Client: Which surface does this minibinder cover? The target is a DUF4157 domain-containing protein from a Myxococcales bacterium, and the binder has 91 residues.

Target sequence: MRHYTTHDVDELESRLRAELPGFRIAYKDESRFQRAIAAFVRPFNRRYLSDYTTVLGRTVWMPSRDWRTRQSPYALIALLRHEAVHLRDMRRFPLIFPITYALLLPAGLTMRAVWEARAYRESMKVEVEATGAVATATLDALVRRFAGPEYLFMWAAPRAVRRHFERVAAEVLAEVEQEGRD

Starting binder: MSVDEFLDKFLEKLAERLDEAYKNLKEKLRDDFPEFVRLLIAAFGLDEDDDESEEEGVRIVERLAEIFRAHPKEIVSILTKILLDTMREVA

Predicted complex (target, then binder):
């Protein structure tokens, strides 16, 4: 199992800053802007400020500095690699991504699921790099997220969702194995 | 078809429909359209960690919310149509 340190987190942040000009990390509990967003999205997400990281523009918004200190280096690397997918999607689709990611109506939730599936593939890649596998618990969590109430049960086909992510996991395992040989 | 292939095709086709979405939003939002576009672009420029950027962010969110509440049917229908048409084209 690969051991991550705070140096590995710092190194990843440096690489992201080089790749993505203007990249920064900020904290929702210090931001009136984030509180205004939370008020607007409250009908759909009452835990926006406390439980979620959010990409907006070139910024990764974490709940708080205290929340960050509670995360392991592994968790921060997994998080930042996940959010970097959104930063790249935002850069490539500067109007479509924010509109489709933030629109909390049924069509928007469908597109948010598409963007999130892209980011969760990267999360699986981090897990495979660290442990050599995708845990059953990881797949269980993805099924619950996509087939459950967060997406208003729009993807209420848990066996199909699971088969999808099992195929993604297999692709990621093969990809990481190939990279190790190169 | 793999998930990555589906997503790549979907995003490519969605990008091709950007001009259609832009034209339809412009037509339906009328006088609010230049402000709607300007506010979305300005939100991407909030890269500074200072009080001025925070106050501007609050104004942007409040004004976007007002535009959305004034045109909820139009915005929802245009975005839904573009997404559904793109899904049908890729499927």
């Amino acid at each position: 199992m690969r051991h991550y340190t705070t140096h590995d987190v710092d190194e990843l942040e440096s690489r992201l800053r080089a790749e993505l000009p203007g990249f920064r990390i900020a904290y929702k509990d210090e931001s009136r802007f984030q509180r205004a967003i939370a008020a607007f999205v409250r009908p759909f997400n009452r835990r926006y400020l406390s439980d979620y990281t959010t990409v907006l523009g070139r910024t990764v918004w974490m709940p708080s500095r205290d929340w960050r200190t509670r995360q392991s280096p592994y968790a921060l690397i997994a998080l930042l690699r996940h959010e970097a997918v959104h930063l790249r999607d935002m850069r490539r689709f500067p109007l479509i991504f924010p509109i489709t990611y933030a629109l909390l109506l049924p069509a928007g939730l469908t597109m948010r699921a598409v963007w999130e599936a892209r980011a969760y593939r990267e999360s699986m890649k981090v897990e495979v790099e660290a442990t050599g596998a995708v845990a059953t618990a990881t797949l269980d969590a993805l099924v619950r997220r996509f087939a459950g109430p967060e997406y208003l049960f729009m993807w209420a086909a848990p066996r199909a969702v699971r088969r999808h992510f099992e195929r993604v996991a297999a692709e990621v395992l093969a990809e990481v194995e190939q990279e190790g040989r190169d | 078809m793999s998930v990555d292939e589906f997503l790549d095709k979907f995003l490519e086709k969605l990008a091709e429909r950007l001009d259609e979405a832009y034209k339809n939003l412009k037509e339906k939002l009328r006088d609010d359209f230049p402000e709607f576009v300007r506010l979305l672009i300005a939100a991407f420029g909030l890269d500074e960690d200072d009080d001025e950027s925070e106050e501007e962010g609050v104004r942007i969110v409040e004004r976007l919310a007002e535009i959305f509440r004034a045109h909820p049917k139009e915005i929802v229908s245009i975005l839904t149509k573009i997404l559904l048409d793109t899904m049908r084209e890729v499927a």

Consultant: A largely hydrophobic surface, dotted with arginines. Binder helices 1, 2 and 4 cover the target's stretch from M90 to R118. Helix 3 lies along the target helix bearing F33 and F40, while nearby acidic side chains pair with target R32 and R58. All the structures and binding effects here come from computation rather than measurement.

Client: Taking the best design so far as the parent, what happens with F44I in helix 2 and V76A in helix 4?

Consultant: That variant is less likely to bind, by the model. In the parent, F44 rests against target M90 and P98, and V76 against target L105. Both edits remove hydrophobic bulk, but the variant has no reliable placement, and their effects cannot be separated.

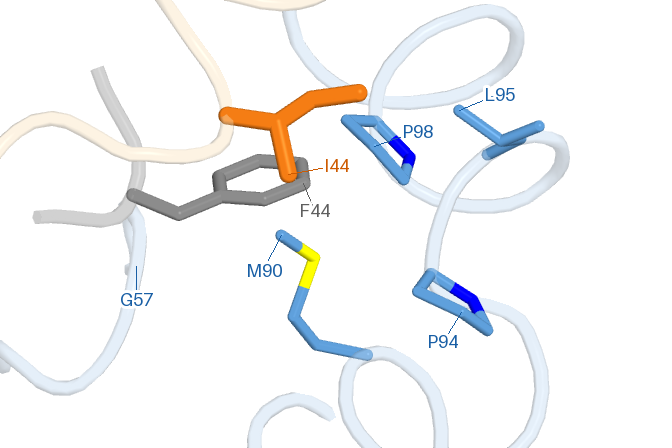
F44I near target M90 and P98, with the old side chain gray, the new one orange and target residues blue. The close-ups each come from a single predicted structure, whose polar contacts are dashed; a bond that most other predictions lack is treated as absent in the text.

Client: What about E48W, in the loop after helix 2?

Consultant: The model makes binding less likely. Binder E48 only grazes target R24, and the variant's position is uncertain. A bulky ring may suit this spot less than a flexible acid does.

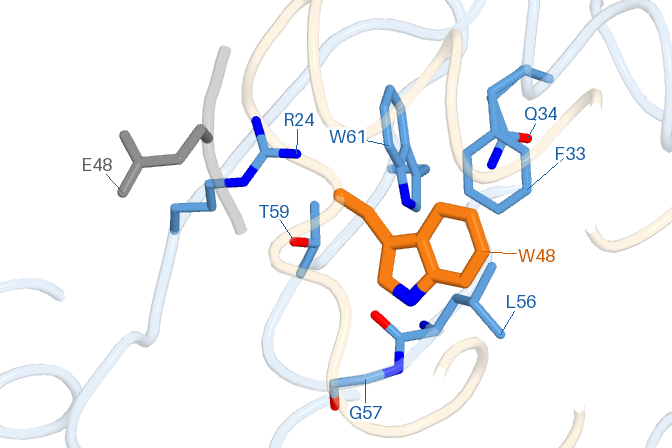
E48W laid onto the parent's pose, near target R24, F33 and W61.

Client: And E54S, in helix 3?

Consultant: Predicted binding becomes less likely. Binder E54 hydrogen-bonds to target S31 and the backbone of R32 and F33. Serine is probably too short to do the same, though there is no dependable pose to confirm it.

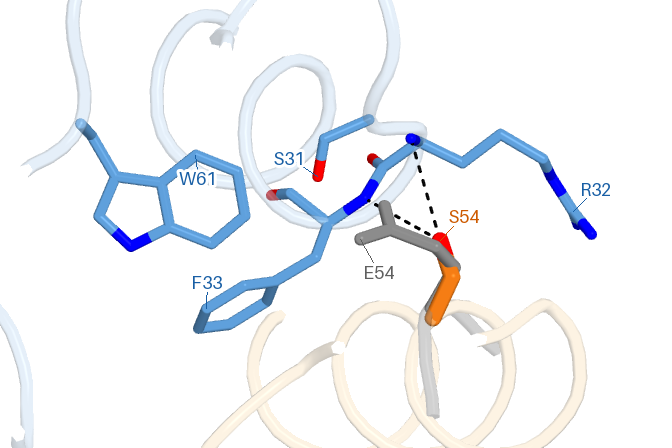
E54S beside target S31, R32 and F33.

Client: How does L14F fare, in helix 1?

Consultant: It is far more likely to bind, by the model, and becomes the parent. Leucine touches target I96, whereas phenylalanine reaches both I96 and I99, suggesting that the larger ring fills this hydrophobic patch better. Elsewhere, binder D4 gains a salt bridge to target R92, and binder M87 leaves target T110.

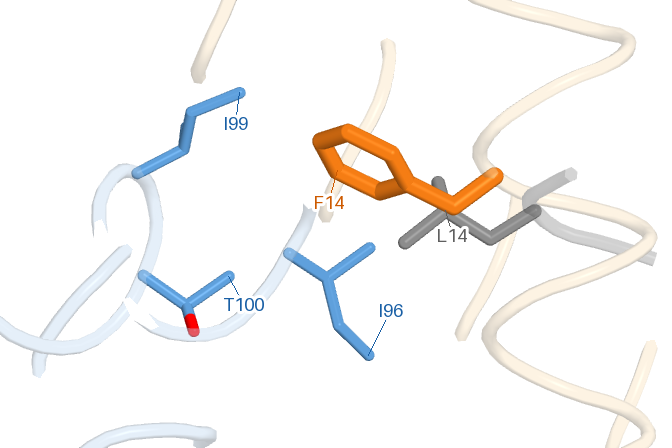
L14F near target I96, I99 and T100, with the old binder laid onto the new pose.

Client: What does A15K do, one position along?

Consultant: It leaves the design much less likely to bind in the model, with no trustworthy pose. Binder A15 just brushes target L95, and a long, charged side chain is plausibly hard to accommodate beside that leucine.

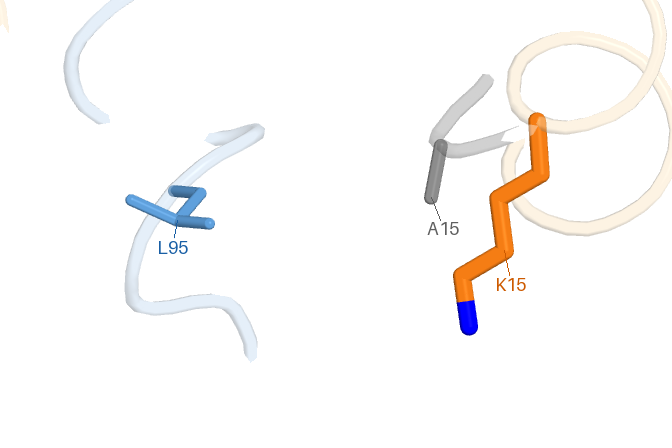
A15K beside target L95.

Client: And L46H, in the loop after helix 2?

Consultant: Binding is predicted to be far more likely, so L46H joins L14F in the parent. Both side chains lie against target F33, so that contact alone does not explain the gain. Elsewhere, binder F6 picks up target M111, a backbone hydrogen bond with target R24 passes from binder D47 to E48, and binder E54 lets go of target S31.

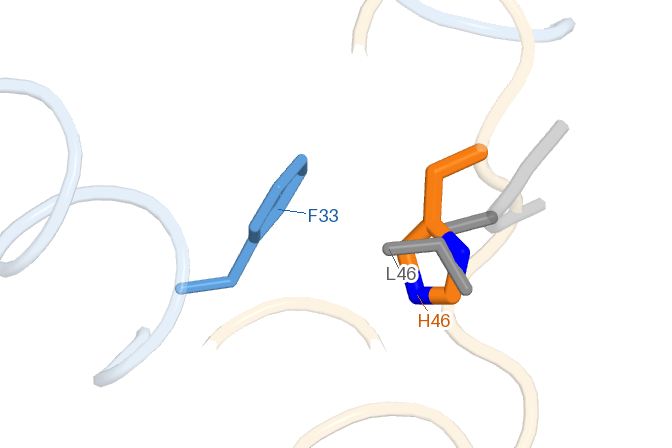
L46H beside target F33.

Client: What comes of L79P, in helix 4?

Consultant: The model rates it far less likely to bind. Leucine contacts target I99, while proline meets L105 instead. Proline lacks the amide hydrogen that helical bonding needs, so it may distort helix 4. Helix 1 also loses contacts with target R92, F93 and M111.

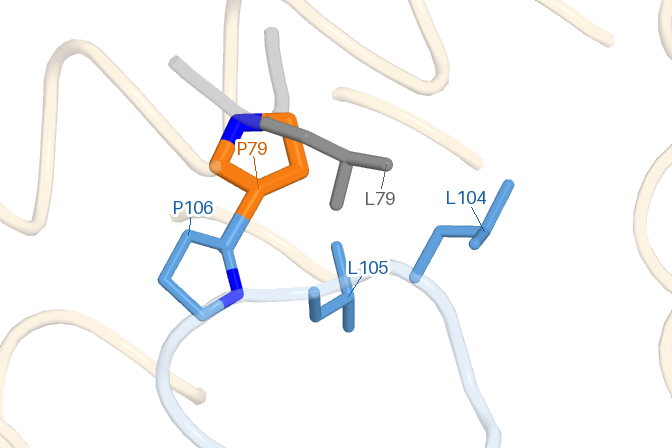
L79P near target L104, L105 and P106, with the old binder laid onto the new pose.

Client: How does H46M compare, back in the loop?

Consultant: It is less likely to bind than the parent, by the model. Methionine still touches target F33, though binder L79 loses target I99. Since leucine also ranks below histidine, a greasy side chain seems not to be all this position needs.

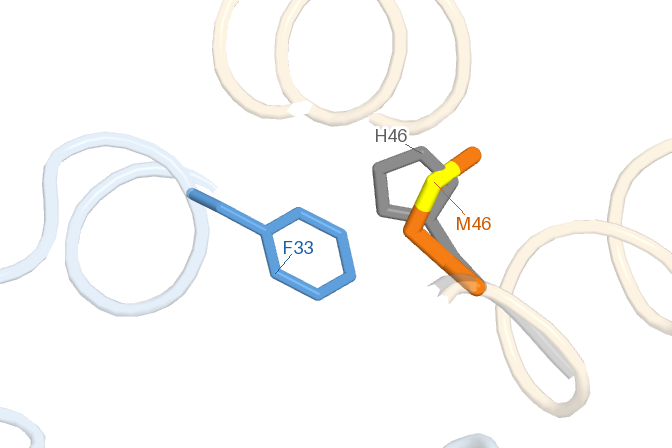
H46M beside target F33.

Client: What about T80V, in helix 4?

Consultant: Modelled binding becomes much less likely. Threonine and valine are similar in size, and both sit against target L105. The edit swaps a hydroxyl for a methyl, and binder L11 loses target L95, but the contacts do not account for so large a drop.

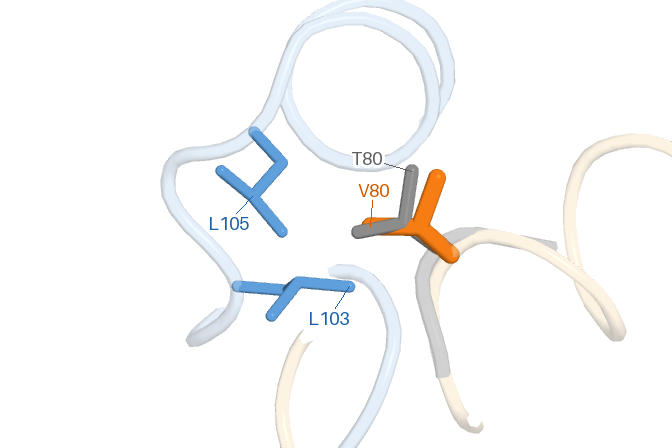
T80V near target L103 and L105.

Client: Suppose H46Y in the loop comes with V76I in helix 4?

Consultant: Together they make binding far less likely, by the model. Tyrosine keeps histidine's contact with target F33, but isoleucine loses valine's hold on target L105 and finds no steady partner. The salt bridge from binder D4 to target R92 also goes. Either larger side chain could be responsible.

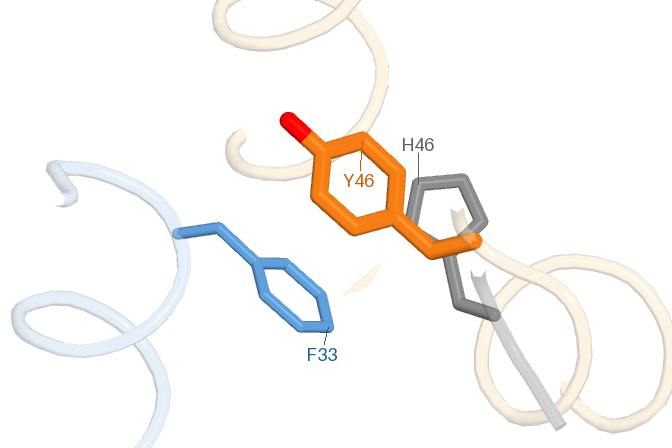
H46Y beside target F33.

Client: And V3Q with F14V, both in helix 1?

Consultant: This pair is computed to be much less likely to bind. Glutamine stays against target R118, as V3 does. Valine at binder position 14 keeps target I96 but falls short of I99. That fits the earlier advantage of a large ring there, although V3Q may contribute.

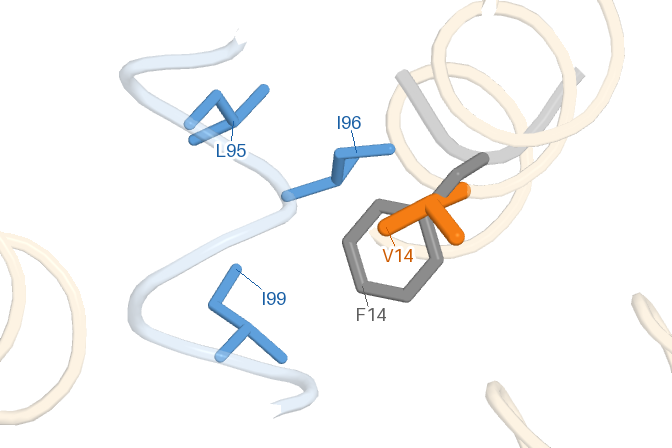
F14V near target L95, I96 and I99.

Client: What is the effect of F44M, in helix 2?

Consultant: The predicted chance of binding is about the same, and the parent keeps F44. Its ring nestles among target L56, M90, F97, P98, Y101 and A102, while its backbone hydrogen-bonds to that of G57. Methionine loses F97 and Y101 but preserves the rest, so a long, flexible hydrophobic side chain seems an adequate substitute.

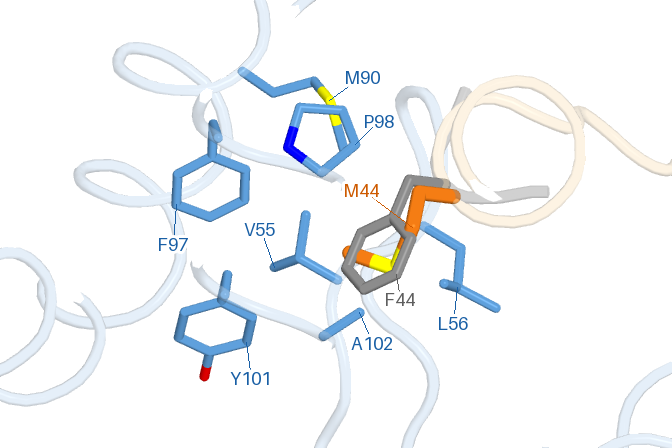
F44M among target L56, M90, F97, P98, Y101 and A102.

Client: And F44D, at the same position?

Consultant: By the model, it is far less likely to bind, and it cannot be placed with confidence. Aspartate would put a short, charged group into the hydrophobic pocket around target M90 and P98, probably sacrificing packing while paying to shed its water.

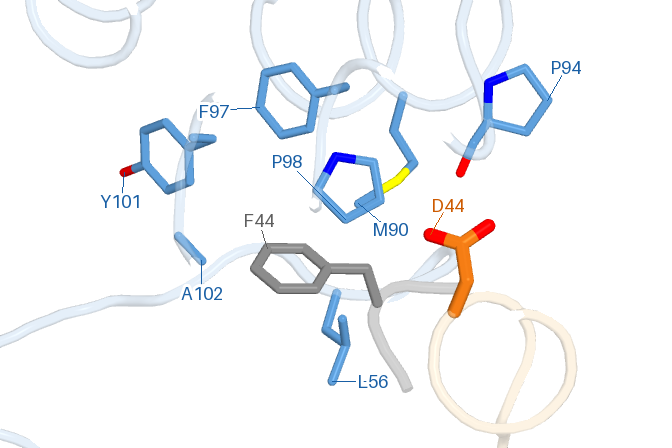
F44D near target L56, M90, P98 and Y101.

Client: What happens with the charge reversal D8K, in helix 1?

Consultant: The variant is about as likely to bind as the parent, by the model, and is not carried forward. Binder D8 forms a salt bridge with target R92, whereas lysine merely skims F93. That bridge appears dispensable, perhaps because binder D4 also pairs with the same arginine.

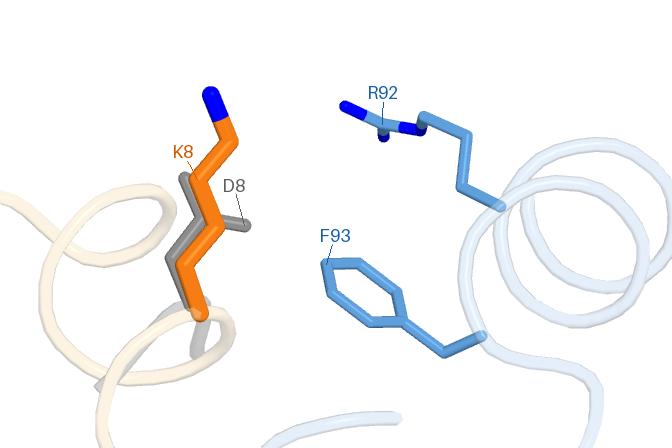
D8K near target R92 and F93.

Client: How about L11N in helix 1 with L83E in helix 4?

Consultant: The model finds this variant more likely to bind, and both edits enter the parent. Binder position 11 trades target L95 for F93 and keeps I96. Binder position 83 moves from target L103 and A107 to T100, L105 and M111, adding a hydrogen bond to the M111 backbone. Glutamate can pack with its carbon stem while its tip accepts a hydrogen bond, which may help, but neither edit can be credited alone.

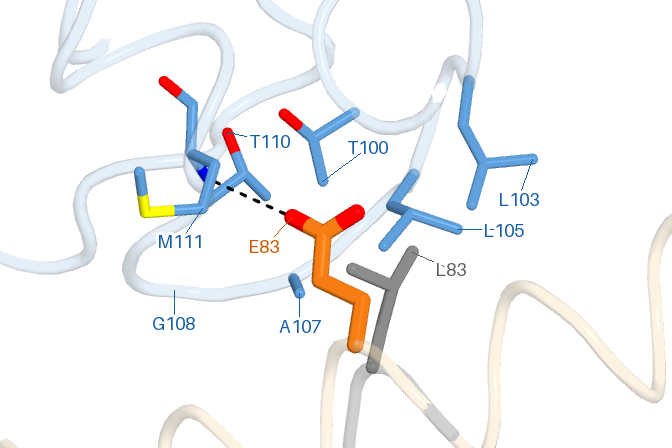
L83E near target T100, L103, L105, A107 and M111.

Client: What do E83Y and M87V do together, in helix 4?

Consultant: They leave the modelled likelihood of binding essentially level, so the parent stands. Tyrosine keeps glutamate's partners and adds target L103 and L109, with a hydrogen bond to the L109 backbone. Valine gives up methionine's contacts with target T110 and M111. A gain and a loss may be cancelling out.

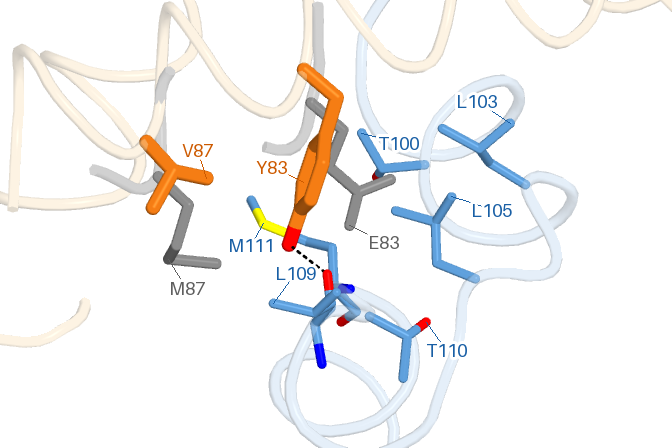
E83Y and M87V near target T100, L103, L105, L109, T110 and M111.

Client: Which design ranks best overall?

Consultant: The one carrying L11N, L14F, L46H and L83E. By the model, it is far more likely to bind than the start, and its interface is confidently predicted.

Its sequence: MSVDEFLDKFNEKFAERLDEAYKNLKEKLRDDFPEFVRLLIAAFGHDEDDDESEEEGVRIVERLAEIFRAHPKEIVSILTKIELDTMREVA

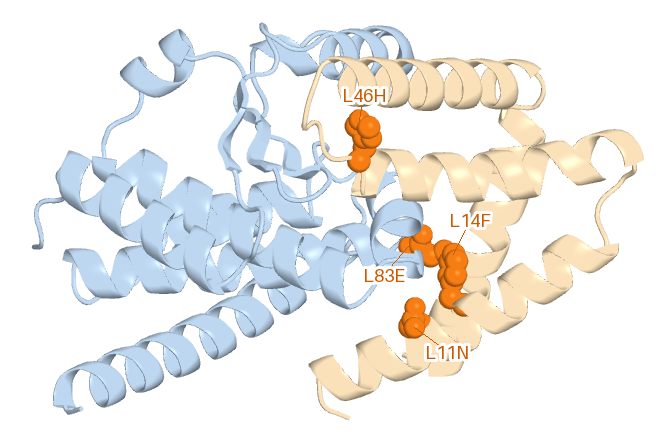
The whole final complex, with the target pale blue, the binder pale orange and side chains that differ from the start as orange spheres.

Client: So what does this target want from a binder?

Consultant: The predictions favor large hydrophobic side chains at two binder positions: phenylalanine at 14, against target I96 and I99, and phenylalanine or methionine at 44, in the pocket around target M90 and P98. Beside target F33, they prefer histidine at binder position 46 to leucine or methionine. In helix 4 they favor keeping L79 and T80.

They also favor polar side chains long enough to reach the target's backbone: binder E54 at target R32, and binder E83, in combination with N11, at target M111. Tyrosine at 83 does about as well when paired with M87V, and the charge at binder position 8 seems to matter little.

The predictions argue against aspartate at binder position 44, lysine at 15, tryptophan at 48, serine at 54, proline at 79 and valine at 80. They also disfavor F44I with V76A, H46Y with V76I, and V3Q with F14V, each judged only as a pair.